# Tuning a minibinder against an Acidihalobacter protein

The starting design is a 67-residue minibinder whose first two strands pair, backbone to backbone, with its target, the organic solvent tolerance-like N-terminal domain-containing protein of Acidihalobacter aeolianus. All structures and outcomes here are computed, not measured.

Target: MQQNSLTIVGERLTVVAPPNAPVERLSMEGTPARFSDVTPKGRKVDGHAAHMRYLPASQQVHLDGAAELTEGANTFSSAHIVYDTKTGVVTAGTPGTRVEATLVPGKQTAPATGKPAP

Starting binder: SGYELVLKSSKLTAKVNFEVDGDKQTLTLDVTRDNGKKFKLRLIFDGNKRHIYVDDDDDDEFEFEFN

Folding the sequences together gives this model.
Amino acid sequence: MQQNSLTIVGERLTVVAPPNAPVERLSMEGTPARFSDVTPKGRKVDGHAAHMRYLPASQQVHLDGAAELTEGANTFSSAHIVYDTKTGVVTAGTPGTRVEATLVPGKQTAPATGKPAP
Amino acid sequence: SGYELVLKSSKLTAKVNFEVDGDKQTLTLDVTRDNGKKFKLRLIFDGNKRHIYVDDDDDDEFEFEFN
């Protein structure tokens, strides 16, 4: 059994569900829209952007429009950020755009607790 | 093609849970609006068929299937 749980805050929520297929996406728009999650290793993730899309089939969150994401002590700023909820991997930037990242060398994030989710 | 559901409010807080158990995929969406009223959506896909459950504070809970 695999589970993923996240919180999204904004002003306009859209759910797109094809008639005979799994949910395609959830979108949230806001000024900014915000999300929070906990990575598989137990690190807290917070992000904001003008638009966010959660894609359950690929287990990804896409942040668009002045996107910013914080994972532990690491901060990423870009026009576009992809957060993989399955792996905790963050990918920032698109071709032709600049990416700003602040990484704290040698800093350890809180260890995963090891407690199973219900 | 398909359904599109849109909610608008000055503030929406959505708790999203996605669970995979074999061929069964369950999306649970719990939304709280700025007036405290709630909207719940539970979408289940079990490999053959999709079930949708919607519960709004202003409506009774109900079940329907997409065709």

Binder strand 1 follows target residues Glu11 to Ala17, and strand 2 follows Gln2 to Gly10. Strands 3 to 5 meet the target's Leu13, Leu26 and proline-rich loop, Pro18 to Val23. Mutations are always in the binder.

## Lys11 to Ala, Leu12 to Asn

Q: Lys11 rests on target Val9, and Leu12 on target Arg12 and Leu13. What does replacing both do?

A: The candidate is predicted to bind worse. No reliable pose emerges, so lost hydrophobic contact is only a possible cause.

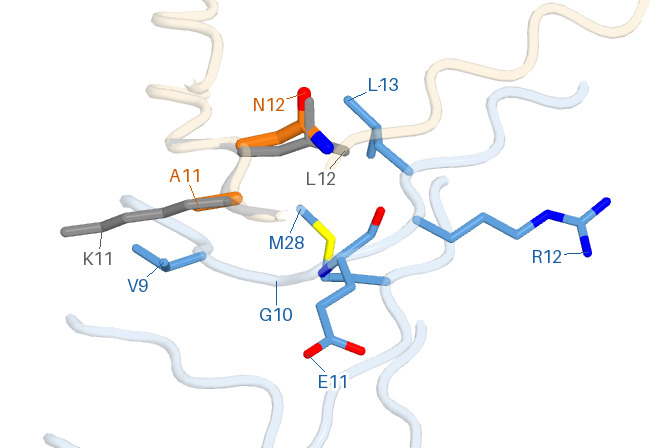
Lys11 to Ala and Leu12 to Asn near target Val9 and Leu13, with old side chains gray, new ones orange and target residues blue. Only one of the repeated predictions is pictured each time, with dashes for its possible hydrogen bonds; a bond that most other predictions lack is treated as absent in the text.

## Arg50 to Lys, Asn67 to Leu

Q: Arg50 hydrogen-bonds to the target backbone at Pro18 and Ala21, while Asn67 has no lasting contact. Do these swaps matter?

A: Predicted binding hardly moves. Lys50 keeps only the Pro18 bond, suggesting the other is dispensable.

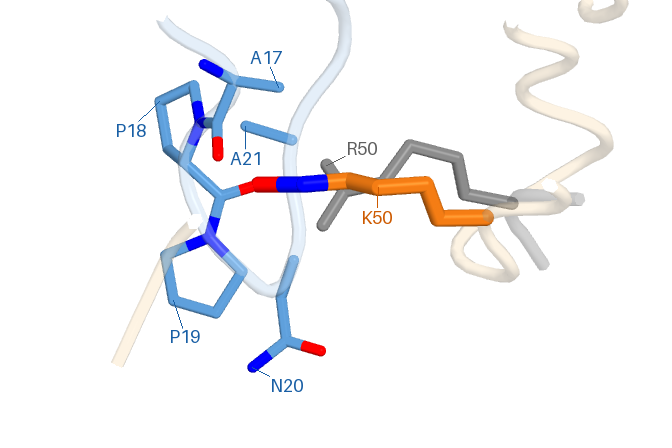
Arg50 to Lys beside target Pro18 and Ala21.

## Leu7 to Ser, Gln25 to Ser, Arg50 to Glu

Q: These residues lie against target Leu13, Pro22 and Pro19, respectively. What comes of shorter side chains and a reversed charge?

A: Expected affinity stays about level. The serines give up packing, while Glu50 bonds to target Pro19 through its backbone. Position 50 apparently needs no positive charge.

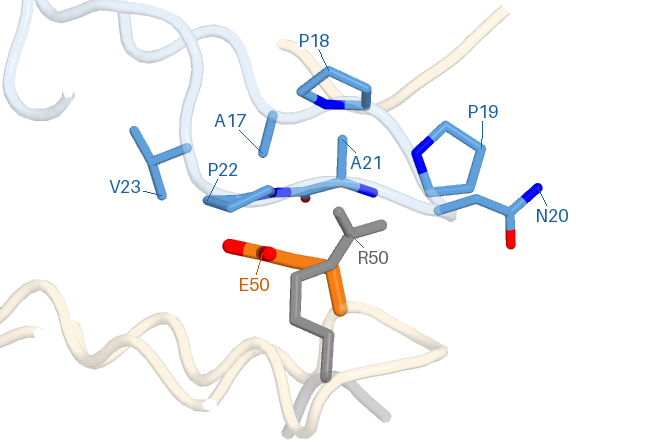
Arg50 to Glu beside target Pro18, Pro19 and Ala21.

## Ser10 to Asp, Leu29 to Glu

Q: Ser10 grazes target Gly10 and Glu11, and Leu29, on strand 3, meets target Leu13 and Leu26. How do acids fare here?

A: They are expected to reduce affinity sharply, and the pose is uncertain. Burying a charge among leucines is a plausible cost.

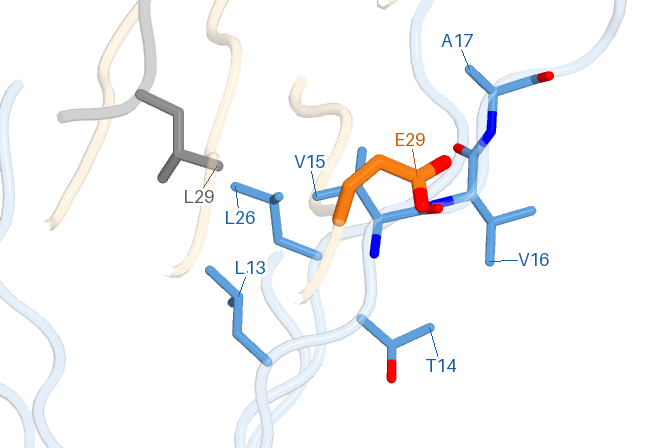
Leu29 to Glu, overlaid on the earlier pose, near target Leu13 and Leu26.

## Thr13 to Val, Arg50 to Asn

Q: Thr13 touches target Val9, and Arg50 holds the proline-rich loop. What happens when both change?

A: This candidate is predicted to bind better and becomes the best design so far. Asn50 keeps the bonds to target Pro18 and Ala21 and adds a backbone bond to Pro19, while Val13 gives target Val9 a nonpolar neighbor. Either could help.

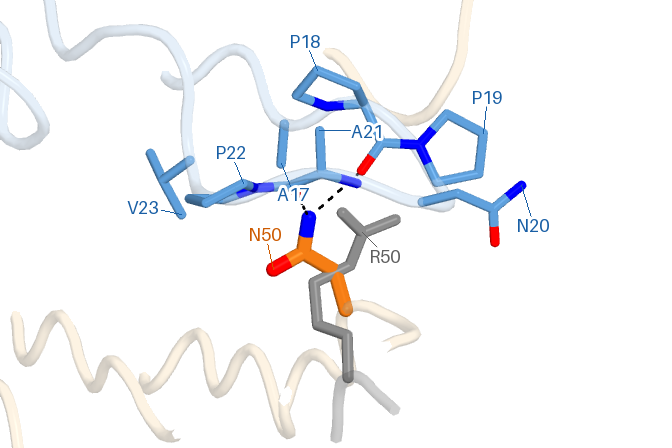
Arg50 to Asn among target Pro18, Pro19 and Ala21.

## Leu7 to Ser, Val16 to Met

Q: Leu7 touches target Leu13, and Val16, on strand 2, nestles among target Leu6, Ile8, Leu26 and Tyr54. What does resizing them do?

A: Little changes in predicted binding. Ser7 loses its packing and Met16 leaves target Ile8 and Leu26, but new contacts from binder Leu12 and Phe18 may compensate.

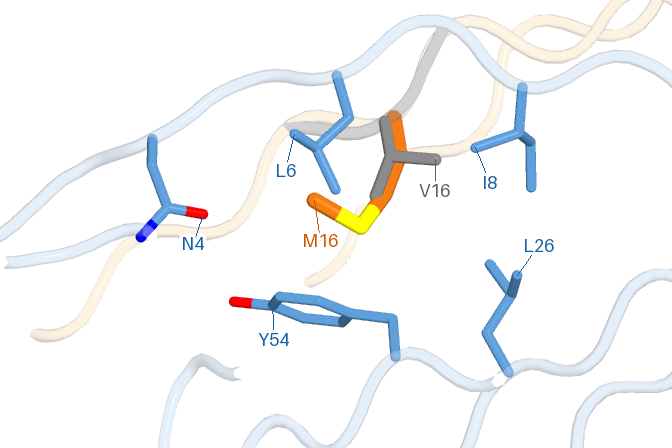
Val16 to Met among target Leu6, Ile8, Leu26 and Tyr54.

## Leu7 to Tyr, Phe45 to Ile

Q: Leu7 meets target Leu13, while Phe45, on strand 4, covers target Ala21 and Pro22. What if one gains a ring and the other loses it?

A: The pair is expected to reduce affinity. Packing against target Leu13 and Ala21 disappears, as does binder Asn50's bond to target Pro19. Since serine was tolerated at position 7, a loosened hold on the loop may be responsible.

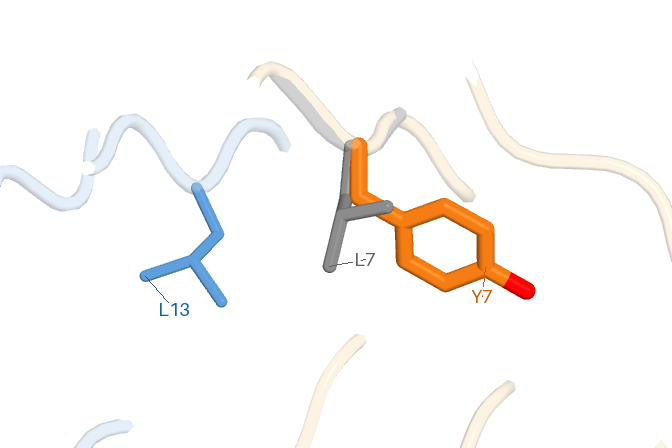
Leu7 to Tyr beside target Leu13.

## Val13 to Lys, Ala14 to Leu, Glu19 to Asp

Q: These strand 2 residues touch target Val9, Ile8 and Gln3, respectively. How does the interface respond?

A: Modelled affinity is about the same. Lys13 adds target Thr7, Leu14 trades packing on target Ile8 for Leu13 and Met28, and Asp19 makes little contact. Gains and losses may cancel.

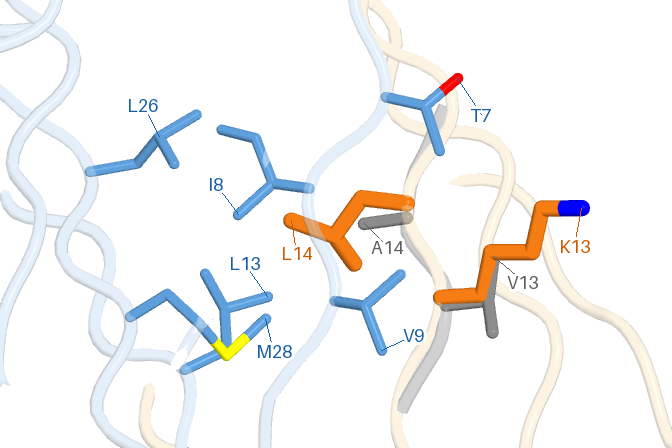
Val13 to Lys and Ala14 to Leu near target Thr7, Val9 and Met28.

## Phe18 to Leu, Leu43 to Phe

Q: Phe18 sits against target Pro56 and Gln59, and Leu43 against target Val15 and Val23. What if they trade side chains?

A: The exchange is expected to enhance affinity, and both mutations carry forward. Leu18 keeps its packing and adds a backbone bond to target Gln3. Phe43 also reaches target Ala17, perhaps filling that nonpolar patch more fully.

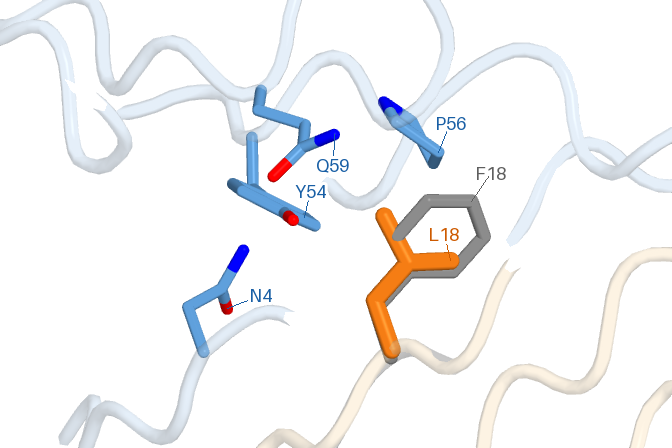
Phe18 to Leu near target Pro56 and Gln59.

## Leu5 to Thr, Val16 to Leu, Glu19 to Met

Q: Leu5 pairs with target Val15, Val16 occupies its hydrophobic pocket, and Glu19 skims the target's N-terminus. How does this trio fare?

A: It is predicted to bind worse. Thr5 keeps its pairing and Met19 meets target Met1, but Leu16 loses target Ile8 and Leu26. Methionine at 16 lost those without a net penalty, so the explanation is incomplete.

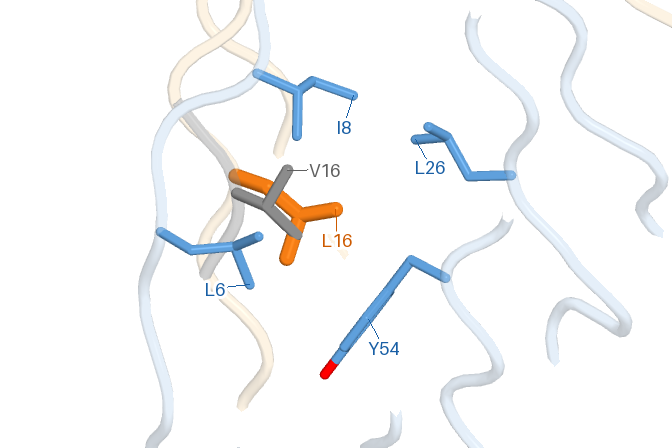
Val16 to Leu among target Leu6, Ile8, Leu26 and Tyr54.

## Leu29 to Phe, Asn48 to Met

Q: Leu29 now leans on target Leu26, and Asn48 brushes target Pro19 and Asn20. What does extra hydrophobic bulk do?

A: It is expected to reduce affinity. Phe29 adds target Leu13 and Val15, but other binder residues lose packing on target Thr14, Pro18 and Tyr54. The ring may crowd the interface.

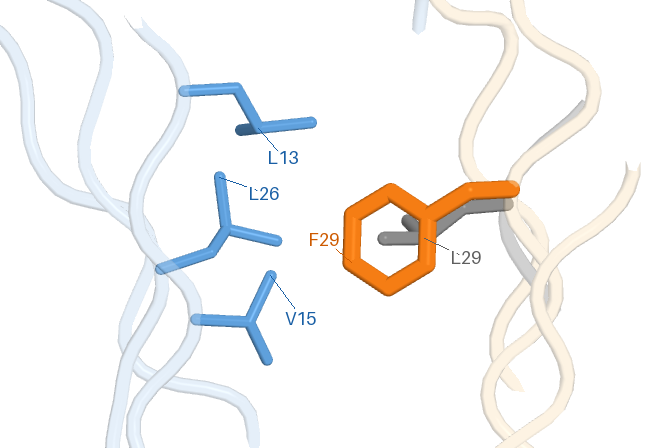
Leu29 to Phe near target Leu13, Val15 and Leu26.

## Val16 to Ala, Gln25 to Ala, Leu29 to Ile

Q: Val16 and Leu29 share target Leu26, while Gln25 grazes target Pro22. What follows from trimming and reshaping them?

A: The candidate is predicted to bind worse. Ala25 meets target Pro22 and Ile29 retains target Leu26, but Ala16 loses all its packing, probably leaving a cavity.

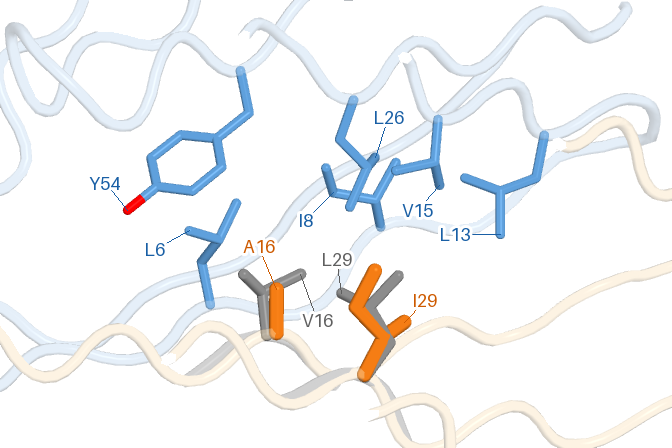
Val16 to Ala and Leu29 to Ile near target Ile8, Leu26 and Tyr54.

## Leu12 to His, Phe43 to Tyr

Q: Leu12 lies on target Arg12 and Leu13, and Phe43 on target Val15, Ala17 and Val23. How is added polarity received?

A: Predicted binding is far worse. His12 keeps only its backbone bond, and Tyr43 loses target Val15. Both sites seem to prefer nonpolar side chains, though their effects cannot be separated.

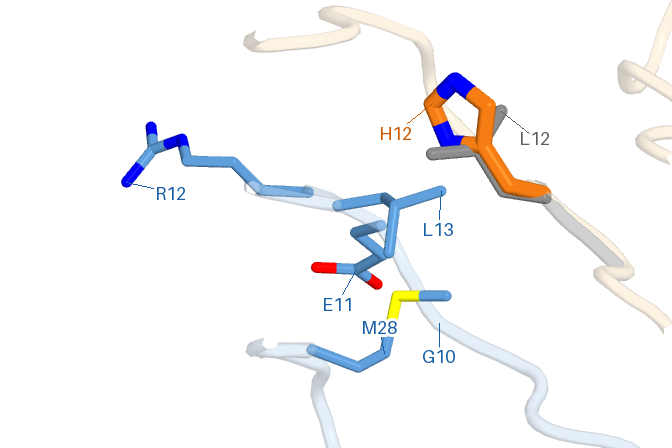
Leu12 to His near target Arg12 and Leu13.

## Val31 to Phe, Phe45 to Leu

Q: Val31 has no regular target partner, while Phe45 covers target Ala21 and Pro22. What does relocating the ring do?

A: These mutations are expected to reduce affinity greatly. Phe31 reaches target Leu13 and Leu45 keeps its partners, yet packing on target Thr14, Pro18 and Leu26 is lost elsewhere. Bulk at 31 may shift the binder's sheet.

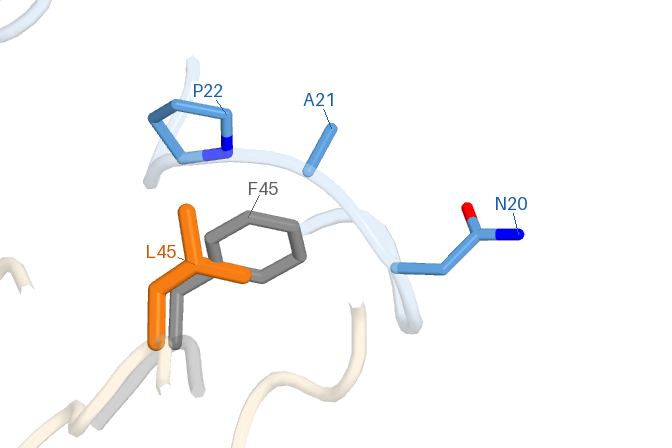
Phe45 to Leu beside target Ala21 and Pro22.

## Gly2 to Pro, Ser9 to Ala, Phe45 to Tyr

Q: Gly2 makes no stable contact, Ser9 pairs with target Glu11, and Phe45 rests on the proline-rich loop. What is the combined effect?

A: The candidate is predicted to bind better, making it the best design so far. Pro2 meets target Val16 and Pro18, Ala9 keeps its pairing, and Tyr45 adds target Asn20. Broader coverage around the loop is a likely reason.

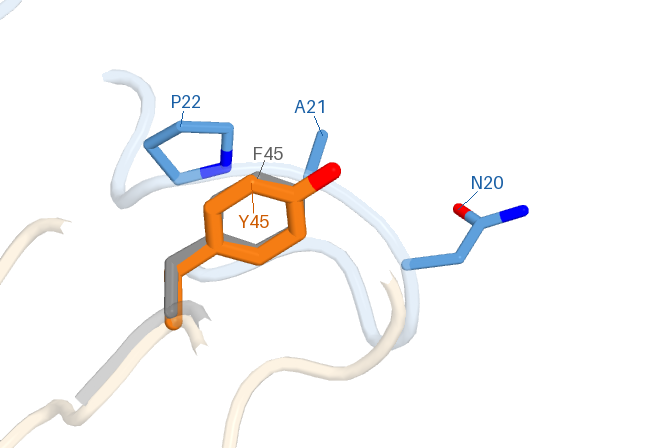
Phe45 to Tyr beside target Asn20, Ala21 and Pro22.

## Asn17 to Thr, Glu19 to Ile

Q: Asn17 bonds to target Gln3 and touches Asn4, while Glu19 skims target Met1 and Gln2. How do beta-branched replacements fare?

A: Expected affinity holds roughly steady. Thr17 meets target Ser5 and Ile19 target Met1, perhaps offsetting hydrogen bonds lost at binder positions 17 and 20.

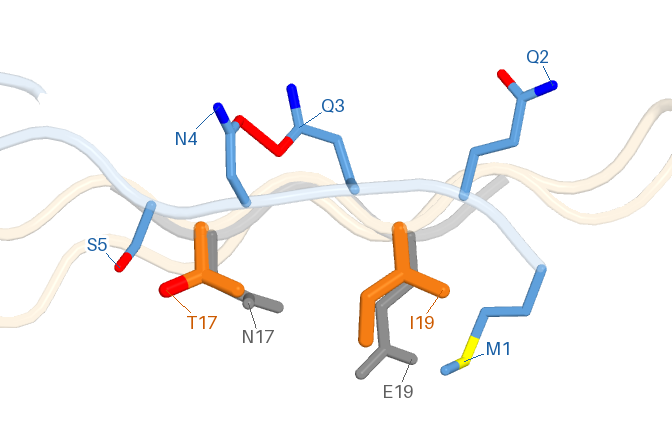
Asn17 to Thr and Glu19 to Ile along target Met1 through Ser5.

## Tyr3 to Leu, Glu19 to Lys

Q: Tyr3 pairs with target Ala17, and Glu19 brushes the target's N-terminus. Do their side chains matter?

A: Predicted binding is essentially unchanged. Leu3 keeps the backbone bond and Lys19 stays peripheral, so neither side chain seems to contribute much.

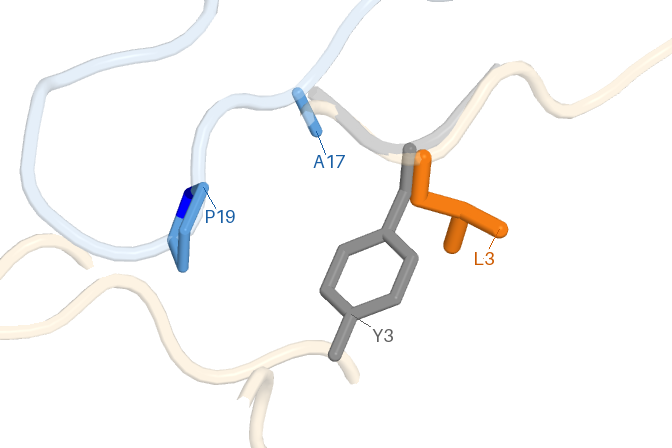
Tyr3 to Leu near target Ala17 and Pro19.

## What this target wants

The best design overall carries Gly2 to Pro, Ser9 to Ala, Thr13 to Val, Phe18 to Leu, Leu43 to Phe, Phe45 to Tyr and Arg50 to Asn. It is predicted to bind far better than the start, with a confidently modelled interface.

Final binder: SPYELVLKASKLVAKVNLEVDGDKQTLTLDVTRDNGKKFKLRFIYDGNKNHIYVDDDDDDEFEFEFN

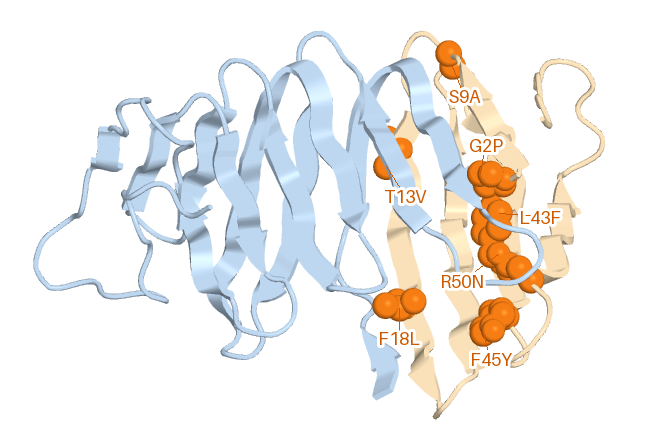
The final complex, with the target pale blue, the binder pale orange and mutated side chains as orange spheres.

The predictions favor two binder strands paired with the target's backbone and supported by fitted hydrophobic side chains: leucine at 12 and 29, valine at 16 (methionine is tolerated), and Phe43 together with Leu18. Around the target's proline-rich loop, they favor proline at 2, an aromatic ring at 45 and a hydrogen-bonding asparagine at 50. Binder positions 3, 17 and 19 look more permissive.

Because the mutations came in groups, these preferences are inferences. They argue against polar residues at 12 or 43, charge at 29, bulky rings at 29 or 31, and shrinking position 16.